Target, an ABM (antibiotic biosynthesis monooxygenase) domain-containing protein from Sordariales: MTVNILAIFTPKPDRVARLEELARECAAHVKDNEPGTLKYQWFKTGTKEQPKIVVYADKDALNAHAVGPKLKWLLEVEKKEQNLAAPLEILPLEQIAGFASRDGAKI
Starting binder, a nanobody of 125 residues: EVQLVESGGGLVEAGGSLRLSCVASGLTSSIQTMAWFRQVPGQEREFVSHIRWNDGRTYYADSVKGRFTISRDNAKNAMYLQMNELKPDDTAVYYCAAVFYKIIGPALPGLFDFWGQGTQVTVSS

Modelled complex:
Amino acid sequence: MTVNILAIFTPKPDRVARLEELARECAAHVKDNEPGTLKYQWFKTGTKEQPKIVVYADKDALNAHAVGPKLKWLLEVEKKEQNLAAPLEILPLEQIAGFASRDGAKI
Amino acid sequence: EVQLVESGGGLVEAGGSLRLSCVASGLTSSIQTMAWFRQVPGQEREFVSHIRWNDGRTYYADSVKGRFTISRDNAKNAMYLQMNELKPDDTAVYYCAAVFYKIIGPALPGLFDFWGQGTQVTVSS
């Protein structure tokens, strides 16, 4: 069974670039060190006044630690740097339908 | 750091009621979500309910909807679980949990950083 999680970060408007740096570091780490995570994608959305940064992750439930070490690290960074305008929101997801890629497709 | 202490467990006949309490201490101003989980020996912890600490919004597992009510008292740093219409299937160790972020929808044990020691609830038939 695959565990699917969406996390929503609400950065302060002047801290969006900092969150992008943190997101790139998380993505590199997860790619290299967390083979049980098959999909891991960060996105920007929202407005300039209310920016949002969103990450989607799946994890193999047999190997799952639903909160990985990078989320813990991000929370420690937030304690020191106070980049967020609102608390982090975590949404566990149940997959209904869809597909990931077609042969040869890239994201 | 957050410490959580549960109380209120016990033995009750089917159809009866119990009220569980969980008192938090330490860095309680940072708590965003508190939850109840339960565990039968040999099984994974099962989500029961969670409550958003700042506004009191609640979420329930389907198996307890309509029978259990989660509530909180921010002044006492306490969370409660009123359990009515208890069934033998509700027999478990009940755990209080807390975390510093909001959870929207059903929760998983791995999302929570702080845990109590558990309190036994036994429902006899």

Both chains are numbered sequentially, so the nanobody positions do not follow an antibody numbering scheme. All structures and binding outcomes described here were computed; none was measured.

The modelled site on the target was largely greasy. Leu71 and Leu75 lay on a helix, Glu89, Ile90, Leu91 and Pro92 belonged to a strand, and Ala66, Val67, Pro87 and Leu88 came from loops. In the starting model the nanobody's CDR3 did most of the work. Its Tyr101 rested on target Leu71, Leu75, Leu88 and Ile90, while Leu111 covered Ile90. Lys102 and Ile104 ran alongside the strand, pairing backbone to backbone with it, and Gly110 made a similar bond to Val67. From CDR1, Gln32 touched Pro87.

### Round 1

The mutation was asparagine 54 to arginine, in CDR2. It is predicted to be harmless, with no real change in binding, and the current lead stayed as it was. Neither side chain had a steady contact with the target, which probably explains the flat result. Contact with target Pro92 merely passed from the binder's Ile103 to its Leu111.

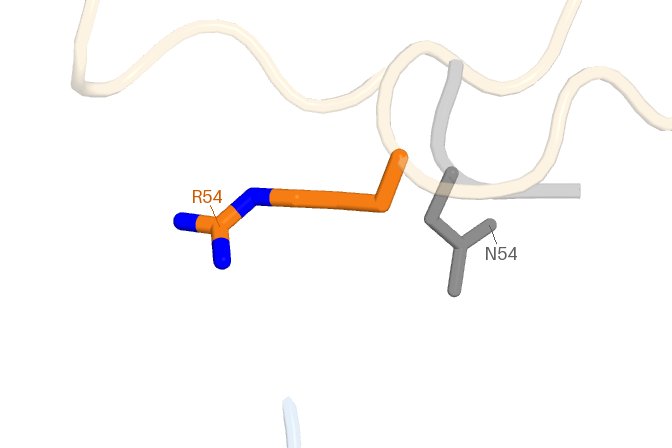
Asparagine 54 to arginine, with the old side chain in gray and the new one in orange; no target residue (blue) is close enough to be drawn. Each close-up shows one of several predicted models, with close polar atoms joined by dashes; the discussion ignores those that don't recur across predictions.

### Round 2

Tyrosine 101 to histidine was tested in CDR3. The variant is expected to be a far weaker binder, and it was not carried forward. Tyr101 had covered target Leu71, Leu75, Leu88 and Ile90; with histidine the model gave no reliable placement. Histidine is smaller and more polar, so it was probably a poorer partner for this greasy patch.

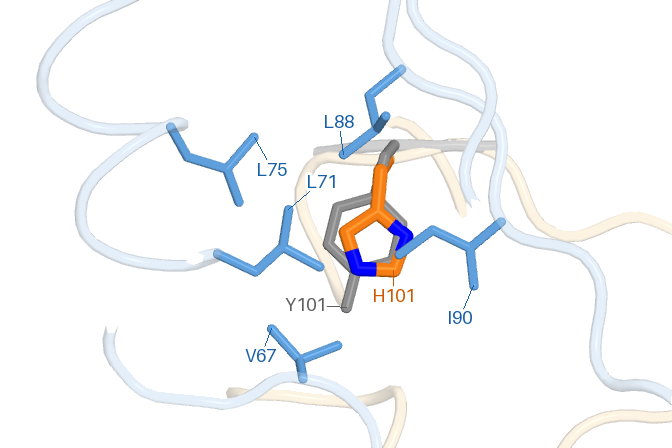
Tyrosine 101 to histidine, near target residues Val67, Leu71, Leu75, Leu88 and Ile90.

### Round 3

Two CDR3 mutations were made together: isoleucine 104 to proline and leucine 111 to valine. The pair is strongly disfavored by the calculation, and the current lead was kept. Ile104 had touched target Glu89 and Leu91 and paired through its backbone with Ile90, while Leu111 had covered Ile90. Neither new residue was placed reliably. Proline has no backbone N-H to offer a hydrogen bond, which may have mattered, but the two changes were not separated.

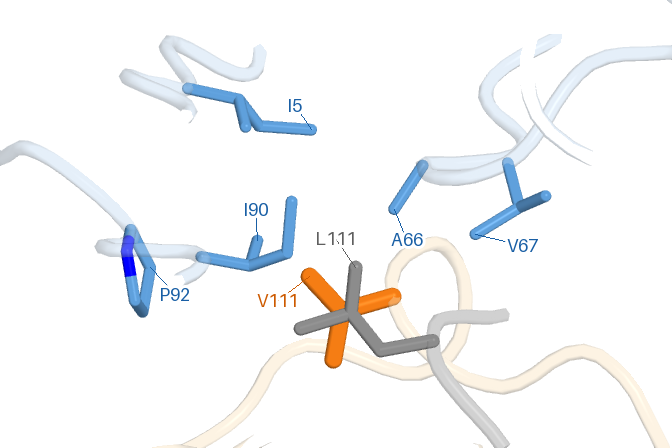
Leucine 111 to valine, near target residues Ile5, Ala66, Val67, Ile90 and Pro92.

### Round 4

Lysine 102 to isoleucine was combined with glycine 110 to glutamate, both in CDR3. The variant is predicted to bind more tightly and became the current lead. Ile102 kept the contacts of Lys102 with target Pro87 and Glu89, and its backbone bonds to Leu88 and Ile90. Glu110 lost the backbone bond to Val67 and only grazed His65 and Ala66. Nearby, binder Leu108 and Leu111 now reached Pro92, though Ile104 lost Glu89. An uncharged side chain may suit position 102 better, but the pair was tested only as a unit.

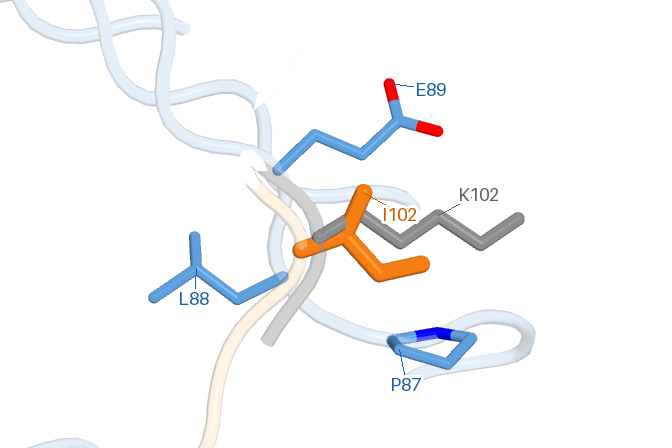
Lysine 102 to isoleucine, near target residues Pro87, Leu88 and Glu89.

### Round 5

Three CDR3 mutations followed: isoleucine 104 to leucine, leucine 108 to isoleucine, and aspartate 113 to alanine. By the score the triple mutant is superior, and it replaced the current lead. Leu104 kept its backbone bond to target Ile90 and its contact with Leu91, and regained Glu89. Ile108 moved from Pro92 to Val3. Ala113 gave up a salt bridge with target Lys72 for a slight touch on Ala66. The added greasy contact may have outweighed the lost charge pair, but no single change can be credited.

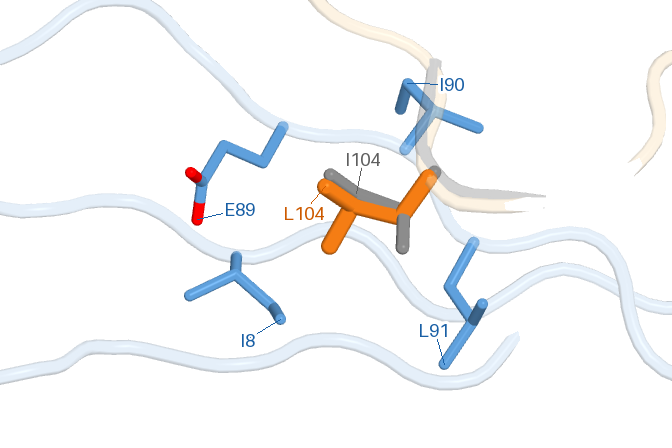
Isoleucine 104 to leucine, near target residues Ile8, Glu89, Ile90 and Leu91.

### Round 6

Here tyrosine 101 became methionine and leucine 111 became isoleucine. The double mutant is predicted to bind more weakly, so the current lead stood. Met101 touched the same target residues as Tyr101 had: Leu71, Leu88 and Ile90. Ile111 held Ile90 but lost Pro92. That lost contact, or the loss of the aromatic ring at 101, may have contributed; the test could not tell them apart.

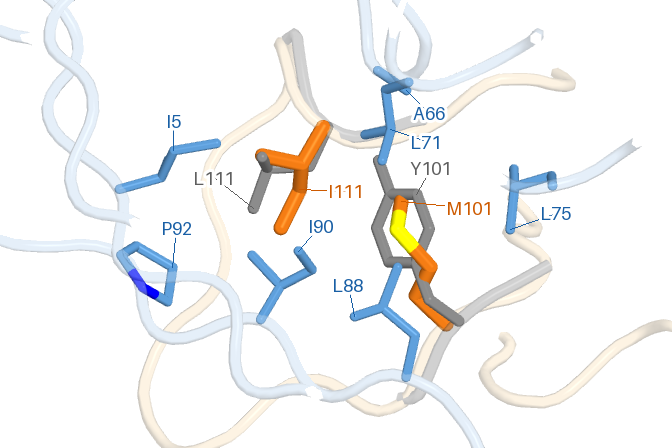
Tyrosine 101 to methionine and leucine 111 to isoleucine, near target residues Ile5, Ala66, Leu71, Leu75, Leu88, Ile90 and Pro92.

### Round 7

Asparagine 54 to arginine returned, this time with isoleucine 103 to valine in CDR3. The calculation neither favored nor disfavored the pair, and the current lead was unchanged. Residue 54 again had no steady contact. Ile103 had made only light contact with target Ile90 and Pro92, and the shorter valine kept just the touch on Ile90. With so little contact at either position, little was probably at stake.

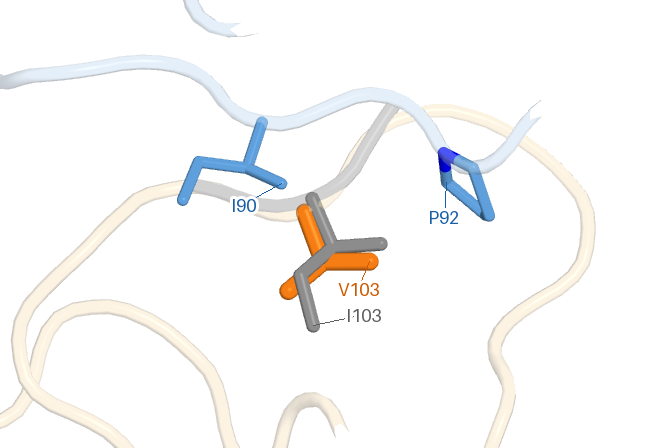
Isoleucine 103 to valine, near target residues Ile90 and Pro92.

### Round 8

Leucine 27 to arginine, in CDR1, was paired with alanine 113 to serine in CDR3. Together they are predicted to be harmless but no improvement, and they were not adopted. Arg27 formed a salt bridge with target Glu76, yet it also sat against Lys79, which carries the same charge. Attraction and repulsion may have roughly cancelled. Ser113 exchanged a light touch on Ala66 for one on Lys72, and binder Leu104 lost its contact with Leu91.

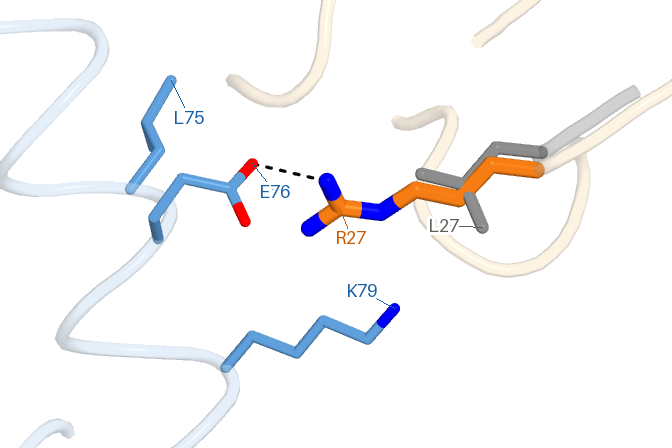
Leucine 27 to arginine, near target residues Leu75, Glu76 and Lys79.

### Round 9

Aspartate 55 to serine was a single mutation in CDR2. It is expected to bind about as well as the current lead, which was retained. Neither aspartate nor serine had a steady contact with the target, so removing the charge probably had little to act on.

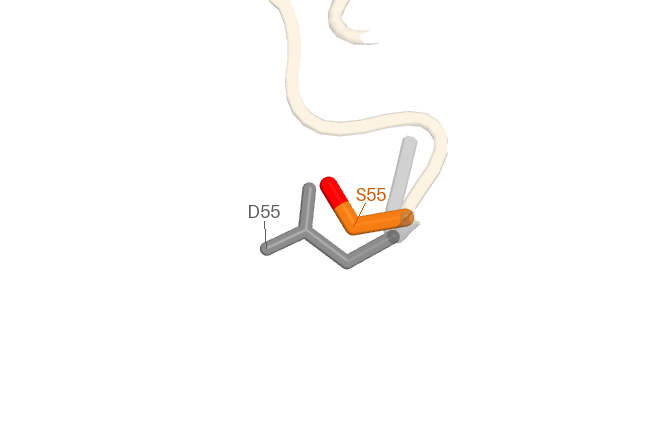
Aspartate 55 to serine; no target residue is close enough to be drawn.

### Round 10

Three CDR3 mutations were combined: tyrosine 101 to leucine, isoleucine 103 to valine, and alanine 113 to leucine. The combination is predicted to be very harmful, and the current lead remained. Leu101 still reached target Leu71, Leu88 and Ile90, Val103 settled on Pro92, and Leu113 lay against Lys72. The contacts listed therefore do not explain the size of the drop. Loss of the aromatic ring or the extra bulk at 113 could each be involved.

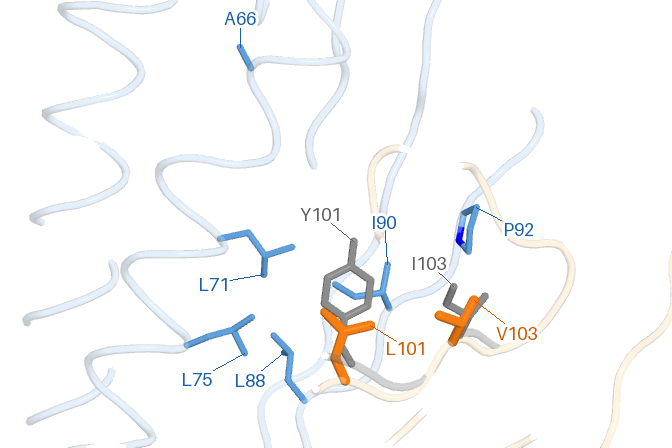
Tyrosine 101 to leucine and isoleucine 103 to valine, near target residues Ala66, Leu71, Leu75, Leu88, Ile90 and Pro92.

### Round 11

Leucine 111 to aspartate was tested alone. By the score it is far inferior, and it was dropped. Leu111 had covered target Ile90 and Pro92, whereas Asp111 could not be placed with confidence. A negative charge is costly to bury against greasy residues, which is the likely reason.

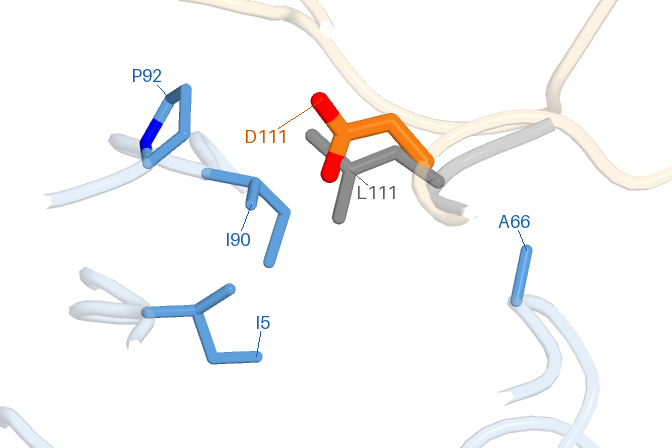
Leucine 111 to aspartate, laid onto the earlier design's pose, near target residues Ile5, Ala66, Ile90 and Pro92.

### Round 12

Leucine 27 to isoleucine was joined by tyrosine 101 to arginine. The pair is expected to be a much weaker binder, and the current lead was kept. Leu27 had only brushed target Lys79, but Tyr101 had covered Leu71, Leu88 and Ile90. Neither replacement had a trustworthy position in the model. A charge at 101 is the likelier culprit, though this round did not isolate it.

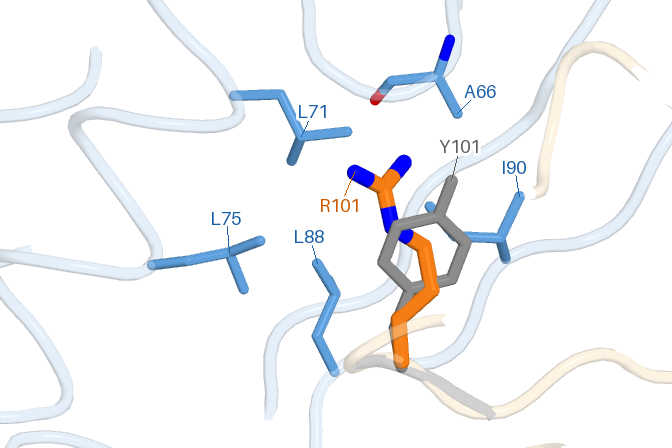
Tyrosine 101 to arginine, laid onto the earlier design's pose, near target residues Ala66, Leu71, Leu75, Leu88 and Ile90.

### Round 13

Valine 99 to alanine, in CDR3, was made alone. It is predicted to be helpful, and the variant became the current lead. Neither side chain had a steady contact with the target, so the contacts do not explain the gain. An indirect effect on the loop is possible but was not shown.

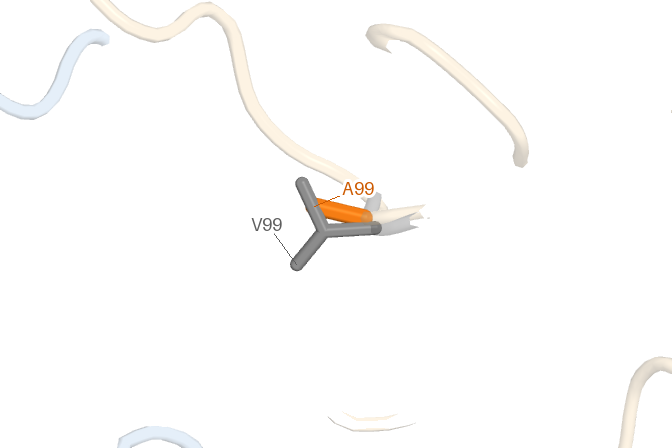
Valine 99 to alanine; no target residue is close enough to be drawn.

### Round 14

Tyrosine 101 to arginine was now tried by itself. The calculation disfavored it heavily, leaving the current lead in place. Tyr101 had been resting on target Leu71, Leu75, Leu88 and Ile90; Arg101 had no dependable placement. With no other mutation present, the predicted loss belongs to this change, probably because a charged side chain suits a greasy patch badly.

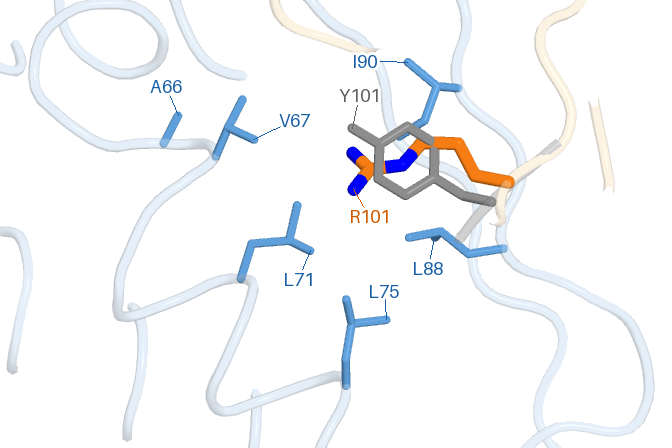
Tyrosine 101 to arginine, near target residues Ala66, Val67, Leu71, Leu75, Leu88 and Ile90.

### Round 15

Glutamine 32 to methionine, in CDR1, was combined with leucine 104 to isoleucine in CDR3. The double mutant is predicted to bind more weakly and was not carried forward. Met32 still touched target Pro87, and Ile104 kept Glu89, Leu91 and the backbone bond to Ile90. With every listed contact preserved, the contacts offer no reason for the loss.

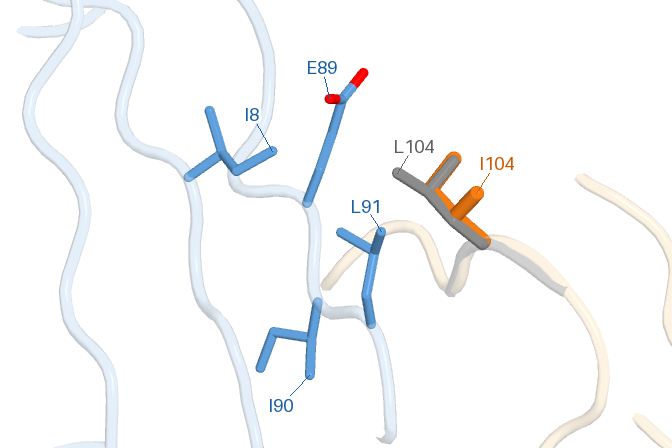
Leucine 104 to isoleucine, near target residues Ile8, Glu89, Ile90 and Leu91.

### Round 16

Proline 106 to glycine, leucine 111 to arginine and alanine 113 to valine were made together in CDR3. The triple mutant is expected to be a far weaker binder, and the current lead stayed. Pro106 had grazed target Pro92, Leu111 had covered Ile90 and Pro92, and Ala113 had touched Val67. None of the replacements was confidently placed. Arginine's charge at the greasy position 111 may have contributed, but the three were not separated.

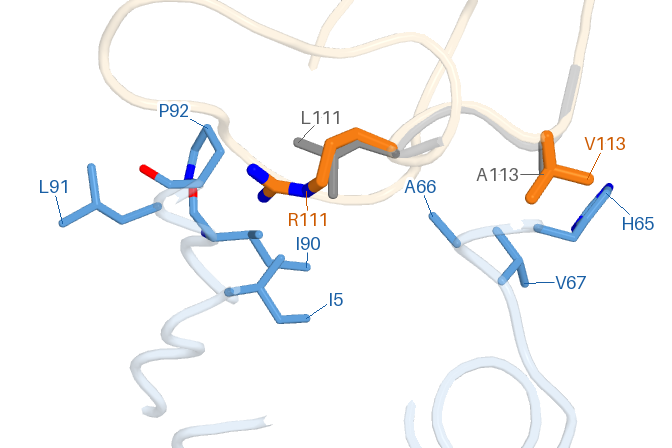
Leucine 111 to arginine and alanine 113 to valine, laid onto the earlier design's pose, near target residues Ile5, His65, Ala66, Val67, Ile90, Leu91 and Pro92.

### Round 17

Glutamine 32 to aspartate, phenylalanine 100 to aspartate and leucine 104 to isoleucine formed another triple. It is inferior by the score, and the current lead was not replaced. Asp32 lost target Pro87, Asp100 only grazed Leu75 and Lys79, and Ile104 lost Glu89 while keeping Leu91 and its backbone bond to Ile90. Binder Ile103 gained Pro92, but Glu110 lost Val3. The lost contacts may account for the decline, without showing which mutation mattered most.

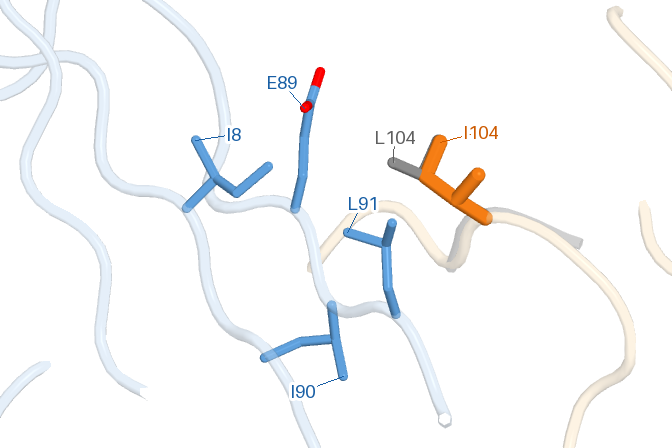
Leucine 104 to isoleucine, near target residues Ile8, Glu89, Ile90 and Leu91.

### The final design

The best design overall was the lead set in round 13, which is predicted to bind far more tightly than the start. It carried Ala99, Ile102, Leu104, Ile108, Glu110 and Ala113.

Final binder: EVQLVESGGGLVEAGGSLRLSCVASGLTSSIQTMAWFRQVPGQEREFVSHIRWNDGRTYYADSVKGRFTISRDNAKNAMYLQMNELKPDDTAVYYCAAAFYIILGPAIPELFAFWGQGTQVTVSS

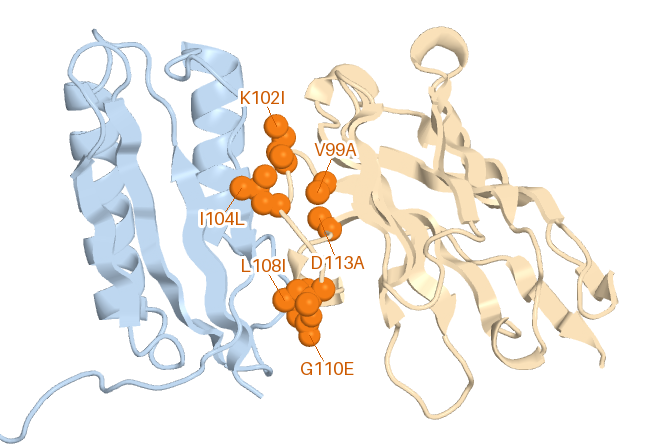
The whole final complex, with the target in pale blue, the binder in pale orange, and the side chains that differ from the start as orange spheres.

### What this target wants from a binder

The predictions favor a largely greasy CDR3 laid along the target strand that runs from Glu89 to Pro92. Position 101 carried much of the interface and is best left as tyrosine: histidine and arginine were each predicted to be far worse alone, and methionine and leucine appeared only in losing combinations. Position 111, which faces target Ile90 and Pro92, favors leucine. Aspartate there was predicted to be very harmful by itself, while valine, isoleucine and arginine all came in combinations that lost.

Isoleucine at 102 and leucine at 104 lined the strand while their backbones bonded to it. Both arrived in winning combinations, and isoleucine at 104 returned only in losing ones, so the preference is suggestive rather than proven. The same doubt covers Ile108, which touched Val3 and Pro92, and Glu110, whose backbone bonded to Ala66 in the final model. At 113 a small residue looks safest, since leucine and valine appeared only in losing combinations. Gln32 touched Pro87 and is reasonably kept, though its replacements were never tested alone.

Alanine at 99 was predicted to help by itself, for reasons the contacts do not reveal. Changes at 54 and 55, away from the target, made little predicted difference. Above all, the predictions advise against placing charge at 101 or 111, where the target offers mainly greasy surface.